# Fitting a minibinder to ribonuclease VapC

The surface this binder covers on VapC, a bacterial ribonuclease, is built from several helices and neighbouring loops, and it mixes nonpolar side chains with charged ones.

The target sequence: MGFLIDTCIWVDVERGVLAPADVARFTGNDAVYISPVTIAELKFGADNALDPNIRQRRQAALFRLKRKPVLRIDETTGEIFGSLAAQMKALGLQHRHRVQDLWIASQAIQHNLTLLTYNEKDFIDIPGLSLKVINNVSEK

The starting binder, 87 residues long: SYKDLIEFMEKNDALEGFTLDGPSKMSYDEIYDFGEEKVKYFIKKGLGEEFAKFLLDALNDPDASSIQFLLALLLAFAYFSIKAENQ

Backbone model:
């Protein structure tokens, strides 16, 4: 069993709010994977940091994170994603503003991984997704 | 690569109104609508599958900026959504 970890959790690790050991308490000895969508979101945050010290810290955190296995996006990813979008449309659910979340979910489904996130409402309605929801420690 | 994607679109006259920094000047909804338009354009030309190969390659380009990645992601979203609706 393995985990795909949502961007929101890695933001807390980057900020020092959550230690890597805290993440390991949720994932145990199971493999941890990273989505290219998460990498792109974290790169955006680093590139747009105005304080050079914050930018350098975010770049270093991103560099360390990229040492984890990064899931490639391929045709199977796209086909799962298209199926999810069609199912959501058939249920009257909007998907236009959920593109990043649906791509991450598609990779989790493709590779039979559990998605670890703070944000139950963003993912609970996605069929076939194995979801583990934890409490947002950065808002305590 | 993202560069290869842009060159493919340029060859097929699909870059009207884009500059090198085009996506950075567009809102999310504008990029989304652009993506649907271009996917439909390429499908109509019989080039949908070839376009998708460039999109997937661009999504795996380690040198793409976050904005370039977002464009490729929204184009791929439109392609696979439309493909699924037509099956």

All structures and changes in binding here come from computation, and none has been checked by experiment. Each step makes one replacement in the binder and is compared with the parent sequence, the best design up to that point.

## 1. Y32F

If Y32F were made, would binding suffer? No, it is predicted to hold steady. The binder's Tyr32, in helix 3, rests against the target's Arg96, and phenylalanine does the same, so the hydroxyl seems dispensable here. The parent sequence stays.

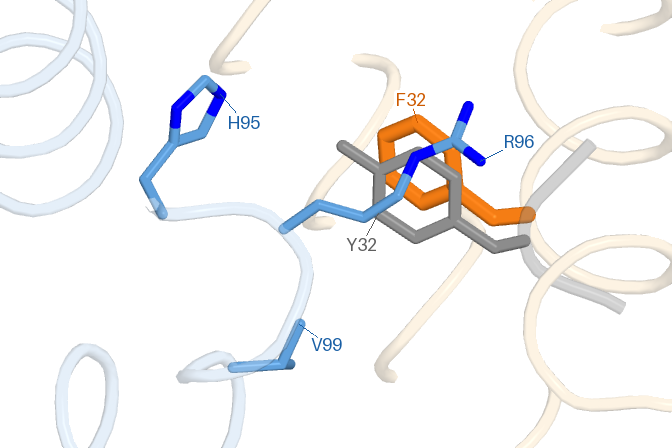
Y32F, with the old side chain in gray, the new one in orange, and target residues His95, Arg96 and Val99 in blue. Here and below, any dashes link polar atoms that lie close in one sampled model; the discussion ignores those that don't recur across predictions.

## 2. Y32E

Is binding gained or reduced with Y32E? Reduced, by prediction. Glutamate trades the ring's packing for a salt bridge with the target's Arg96, while the binder's Ser66 picks up the target's Lys43. A flat ring may serve this arginine better than another charge does. Tyrosine is kept.

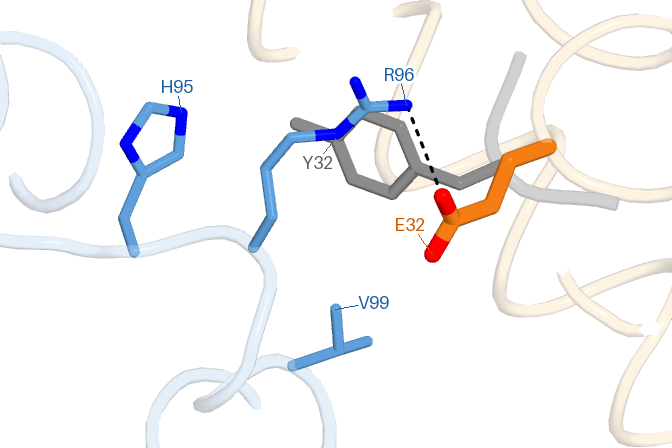
Y32E beside the target's His95, Arg96 and Val99.

## 3. D29Q

Would D29Q disrupt binding? Yes, modelled binding weakens. Asp29, in binder helix 3, holds the target's Arg96 through a salt bridge and a backbone hydrogen bond, whereas neutral glutamine makes no lasting contact. The binder's Tyr28 also leaves the target's His97. New contacts from binder Glu36 to target Arg96 and from binder Ile67 to target Phe44 apparently cannot compensate, and aspartate stays.

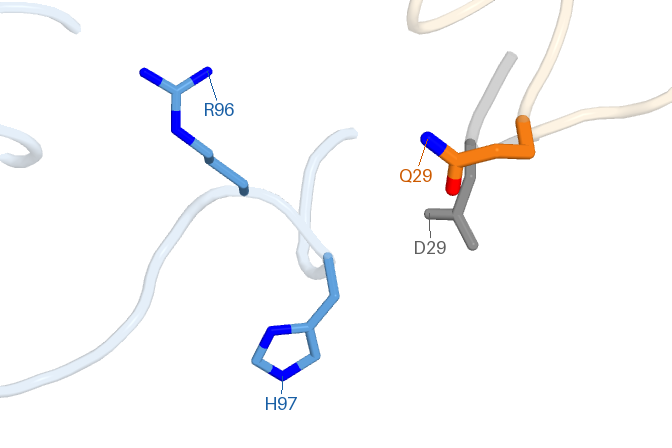
D29Q with the target's Arg96 and His97.

## 4. Y32D

If Y32D were made, would binding suffer? Yes, it is expected to. Aspartate replaces ring packing with a salt bridge to the target's Arg96, and the binder's Asp29 loses its own bridge there. Both acids now trail both rings, suggesting that this arginine already has enough acidic partners. The parent sequence stands.

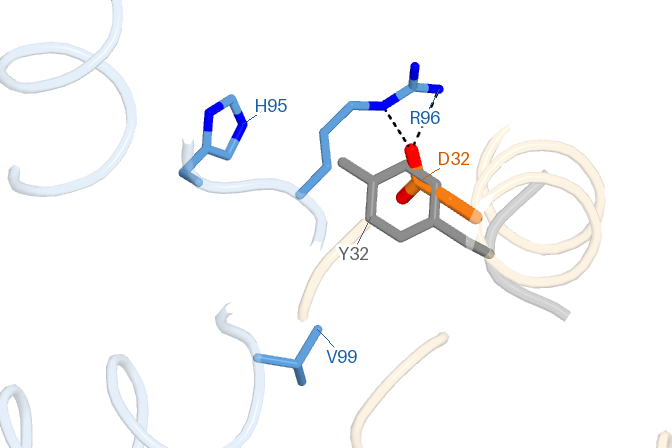
Y32D near the target's His95, Arg96 and Val99.

## 5. F80S

Is binding gained or reduced with F80S? Sharply reduced, in the prediction. Phe80, in binder helix 5, lies over the target's Gly78 and Glu79, where glycine leaves room for a ring to approach the helix. Serine is probably too small and polar to cover that patch, though the variant cannot be placed reliably, so its contacts are unknown. Phenylalanine remains.

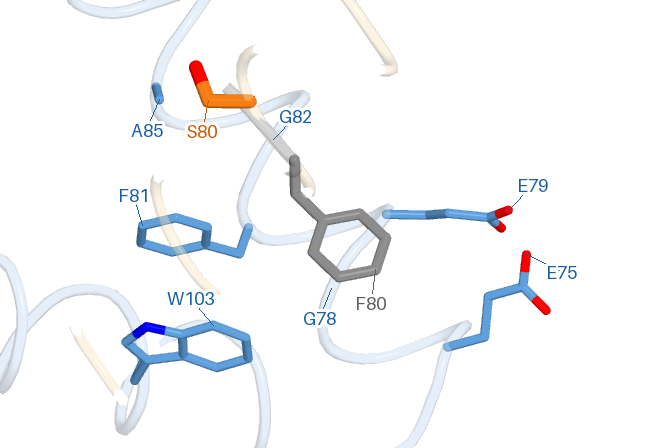
F80S laid onto the parent's pose, with the target's Gly78, Glu79, Trp103 and nearby residues.

## 6. L59F

Would L59F disrupt binding? Yes, severely, according to the model. Leu59, in binder helix 4, touches the target's Ile73. Phenylalanine keeps that contact and reaches the target's Trp103, but the backbone hydrogen bond from binder Ala64 to target Lys43 disappears. The bulkier ring may shift how the binder sits, and leucine is retained.

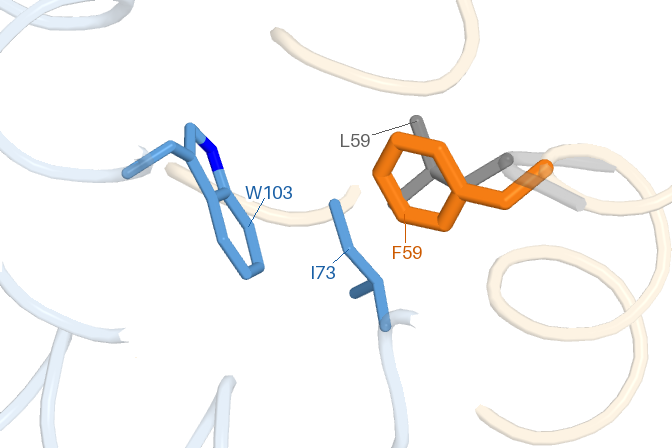
L59F with the target's Ile73 and Trp103.

## 7. L56R

If L56R were made, would binding suffer? Yes, the predicted loss is large. Like leucine, arginine at this helix 4 position lies against the target's Asp74 and Glu75, and it forms no salt bridge with either. Binder Leu59 gains target Trp103, while binder Ala64 again loses target Lys43. Confining a long, unpaired charged side chain may be costly. Leucine stays.

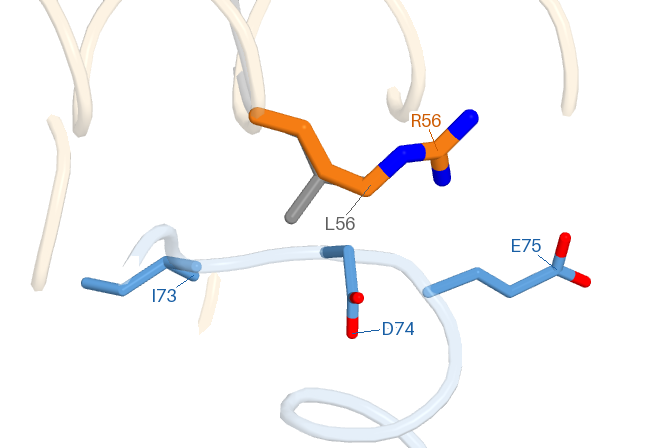
L56R beside the target's Ile73, Asp74 and Glu75.

## 8. L75A

Is binding gained or reduced with L75A? Gained, the prediction says. Neither leucine nor alanine at this helix 5 position has a stable contact with the target. Elsewhere, binder Leu59 now meets target Trp103, and binder Asn60 settles against target Ile73. The effect looks indirect, perhaps because a smaller side chain lets the binder's helices adjust. L75A enters the parent sequence.

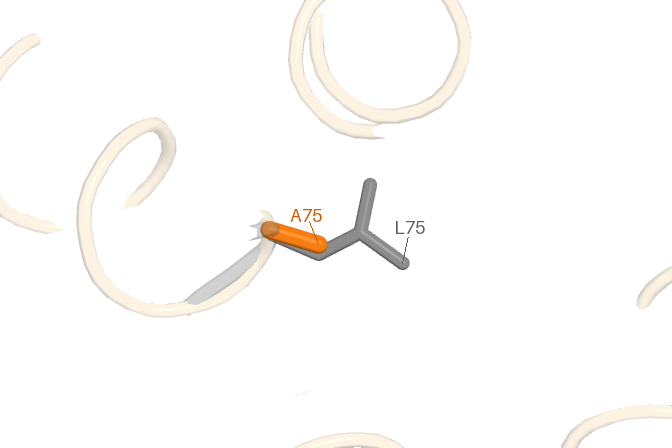
L75A, with no target residue near enough to be drawn.

## 9. F69P

Would F69P disrupt binding? Yes, computed binding falls steeply. Phe69, in binder helix 5, covers the target's nonpolar Pro36, Val37 and Ala40. Proline removes the aromatic ring and cannot donate a helical backbone hydrogen bond. Either could matter, but no dependable bound arrangement emerges to tell us which. Phenylalanine is kept.

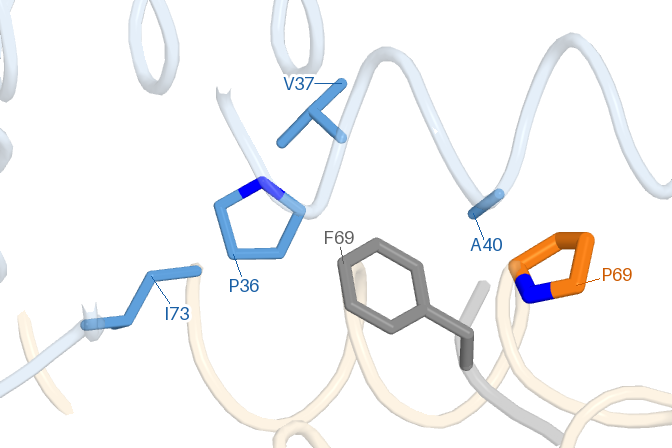
F69P laid onto the parent's pose, with the target's Pro36, Val37, Ala40 and Ile73.

## 10. F77T

If F77T were made, would binding suffer? No, it is actually predicted to improve greatly. Phe77, in binder helix 5, touches the target's Phe81, Ala85, His95, Arg96 and Val99. Threonine keeps only Phe81 and Val99, but adds a hydrogen bond to the target's Trp103.

Hydrogen bonds also appear from binder Tyr32 to target His95 and from the backbone of binder Pro62 to target Lys43. The target's Trp103 gains the binder's Phe80 as a neighbour and loses its Leu59. A plausible reading is that the ring crowds this site, while a compact polar residue lets the surrounding interface fit better. F77T is carried forward alongside L75A.

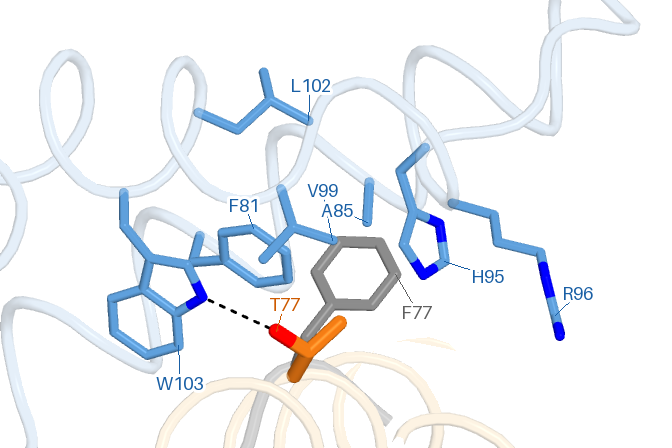
F77T among the target's Phe81, Ala85, His95, Arg96, Val99, Leu102 and Trp103.

## 11. A64N

Is binding gained or reduced with A64N? Neither; the prediction is about the same. This binder loop residue bonds to the target's Lys43 through its backbone, which asparagine can do too. Binder Leu56 adds a contact with target Ile73, without evident benefit. Alanine stays.

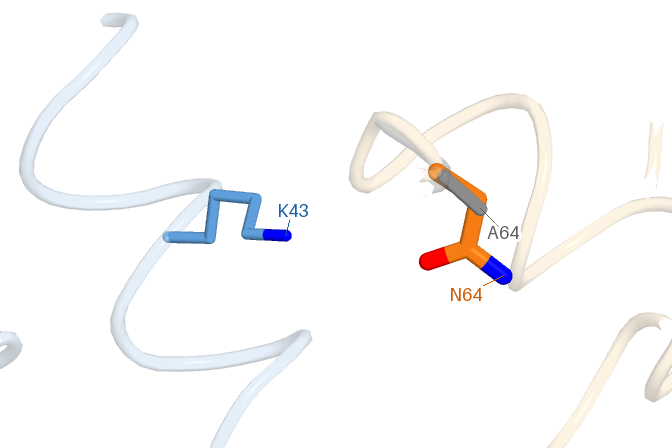
A64N next to the target's Lys43.

## 12. N60R

Would N60R disrupt binding? No, modelled binding looks undisturbed. In helix 4, arginine preserves asparagine's hydrogen bond to the backbone of target Ile73 and its packing against target Arg72, despite the like charges. Packing with Ile73 goes, as does the bond from binder Pro62 to target Lys43. The surviving hydrogen bond may matter more. The parent sequence is unchanged.

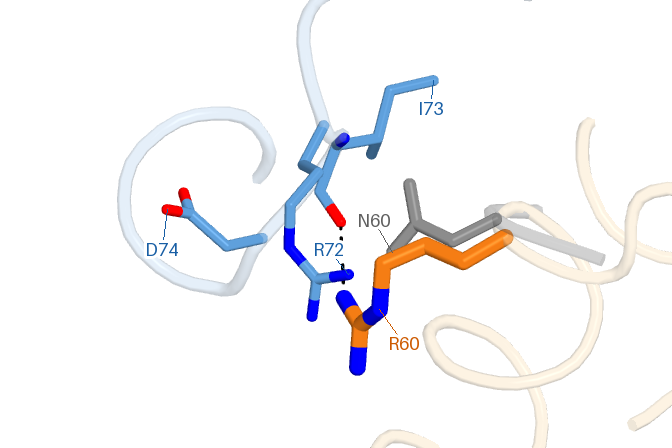
N60R with the target's Arg72, Ile73 and Asp74.

## 13. E85R

If E85R were made, would binding suffer? No, it is expected to hold steady. Glu85, near the end of binder helix 5, touches the target's Lys89 and forms a salt bridge with it. Arginine puts a like charge there instead, so this pairing seems to contribute little, perhaps because water screens it. Glutamate remains.

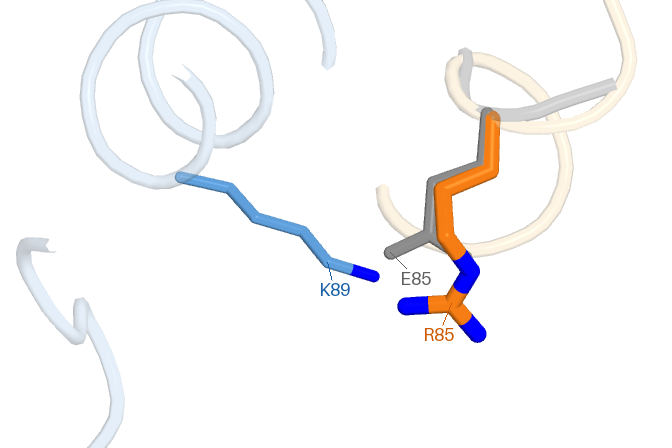
E85R near the target's Lys89.

## 14. S66Y

Is binding gained or reduced with S66Y? Neither, as computed. Ser66, in binder helix 5, touches the target's Lys43 and Phe44. Tyrosine spreads over the target's Ala40, Glu41 and Phe44 and hydrogen-bonds to its Gln100, which binder Leu73 now touches too. The contacts do not explain why this wider reach earns nothing. Serine is kept.

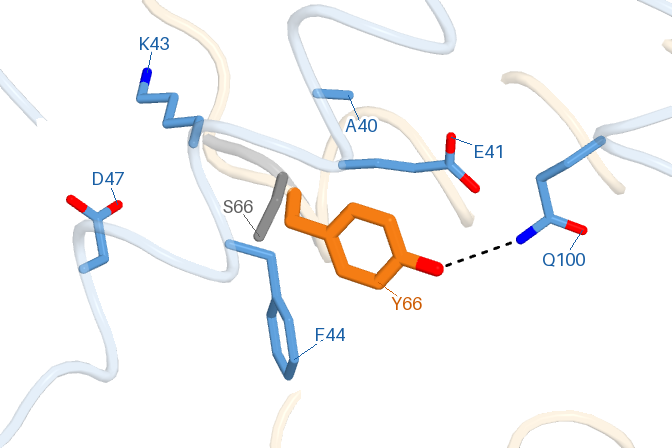
S66Y with the target's Ala40, Glu41, Lys43, Phe44, Asp47 and Gln100.

## 15. A58V

Would A58V disrupt binding? No, predicted binding hardly moves. Neither residue at this helix 4 position engages the target, and the extra bulk seems tolerated, with binder Leu56 gaining a contact to target Ile73. The parent sequence keeps alanine.

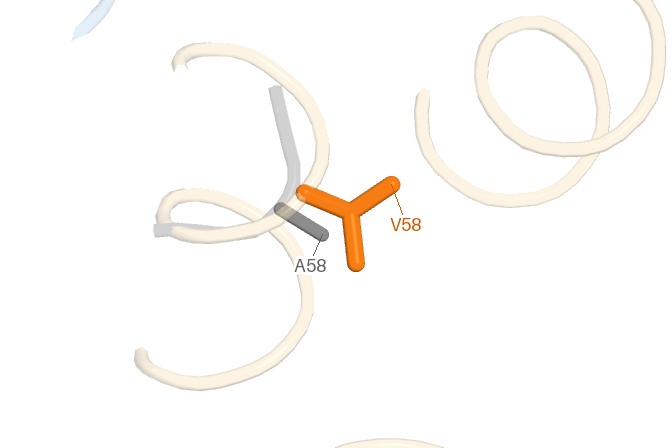
A58V, with no target residue close enough to show.

## 16. Y32W

If Y32W were made, would binding suffer? No, it holds steady in the model. Tryptophan gives up tyrosine's hydrogen bond to the target's His95, but still lies against its Arg96 and reaches its Val99. Binder Thr77 loses that valine, and binder Asp29 loses its backbone bond to the arginine. An aromatic face again appears sufficient here. Tyrosine stays.

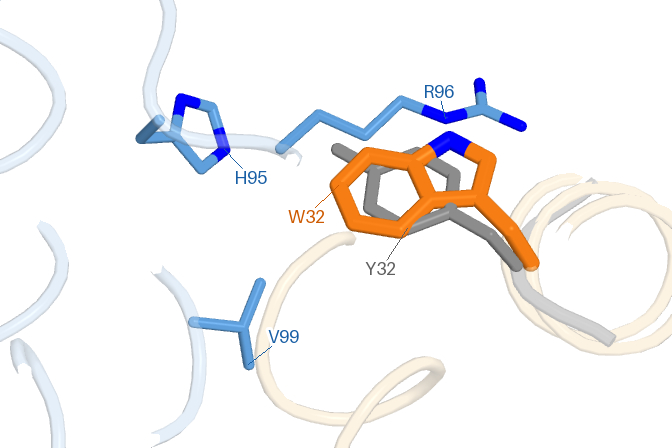
Y32W beside the target's His95, Arg96 and Val99.

## 17. S81I

Is binding gained or reduced with S81I? Neither; it is predicted to stay about level. Ser81, in binder helix 5, hydrogen-bonds to the target's His95. Isoleucine instead nestles against the target's Phe81, Ala85 and His95, and binder Tyr32 also loses its bond to that histidine. Added packing may offset the lost polar contacts. Serine is retained.

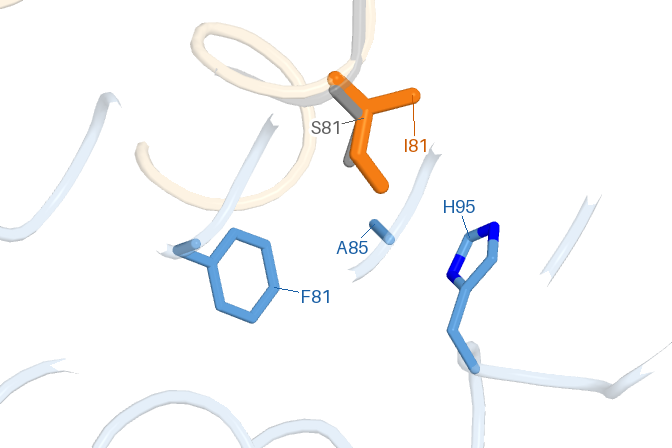
S81I with the target's Phe81, Ala85 and His95.

## What VapC asks of a binder

The best design carries L75A and F77T. It has a confidently modelled interface and is predicted to bind far better than the start.

Its sequence: SYKDLIEFMEKNDALEGFTLDGPSKMSYDEIYDFGEEKVKYFIKKGLGEEFAKFLLDALNDPDASSIQFLLALLAATAYFSIKAENQ

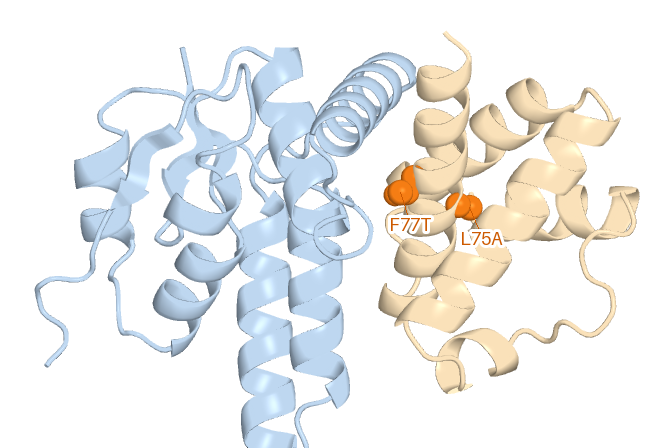
The final complex, with the target in pale blue, the binder in pale orange, and the binder's Ala75 and Thr77 side chains as orange spheres.

The predictions favor a binder helix 5 with phenylalanines at 69 and 80, covering the target's patches around Val37 and Gly78. Between them, they favor a small alanine at 75 and a compact threonine at 77 that can hydrogen-bond to the target's Trp103. In helix 4, leucines at 56 and 59 suit the target's stretch from Ile73 to Glu75. In helix 3, aspartate at 29 and an aromatic ring at 32 suit the target's Arg96.

Binder positions 58, 60, 64, 66, 81 and 85 each tolerate the one replacement tried, without predicted gain. The predictions argue against acids at 32, glutamine at 29, arginine at 56, phenylalanine at 59 or 77, proline at 69 and serine at 80. On this surface, they appear to reward a side chain that fits its site more than one that simply touches more of the target.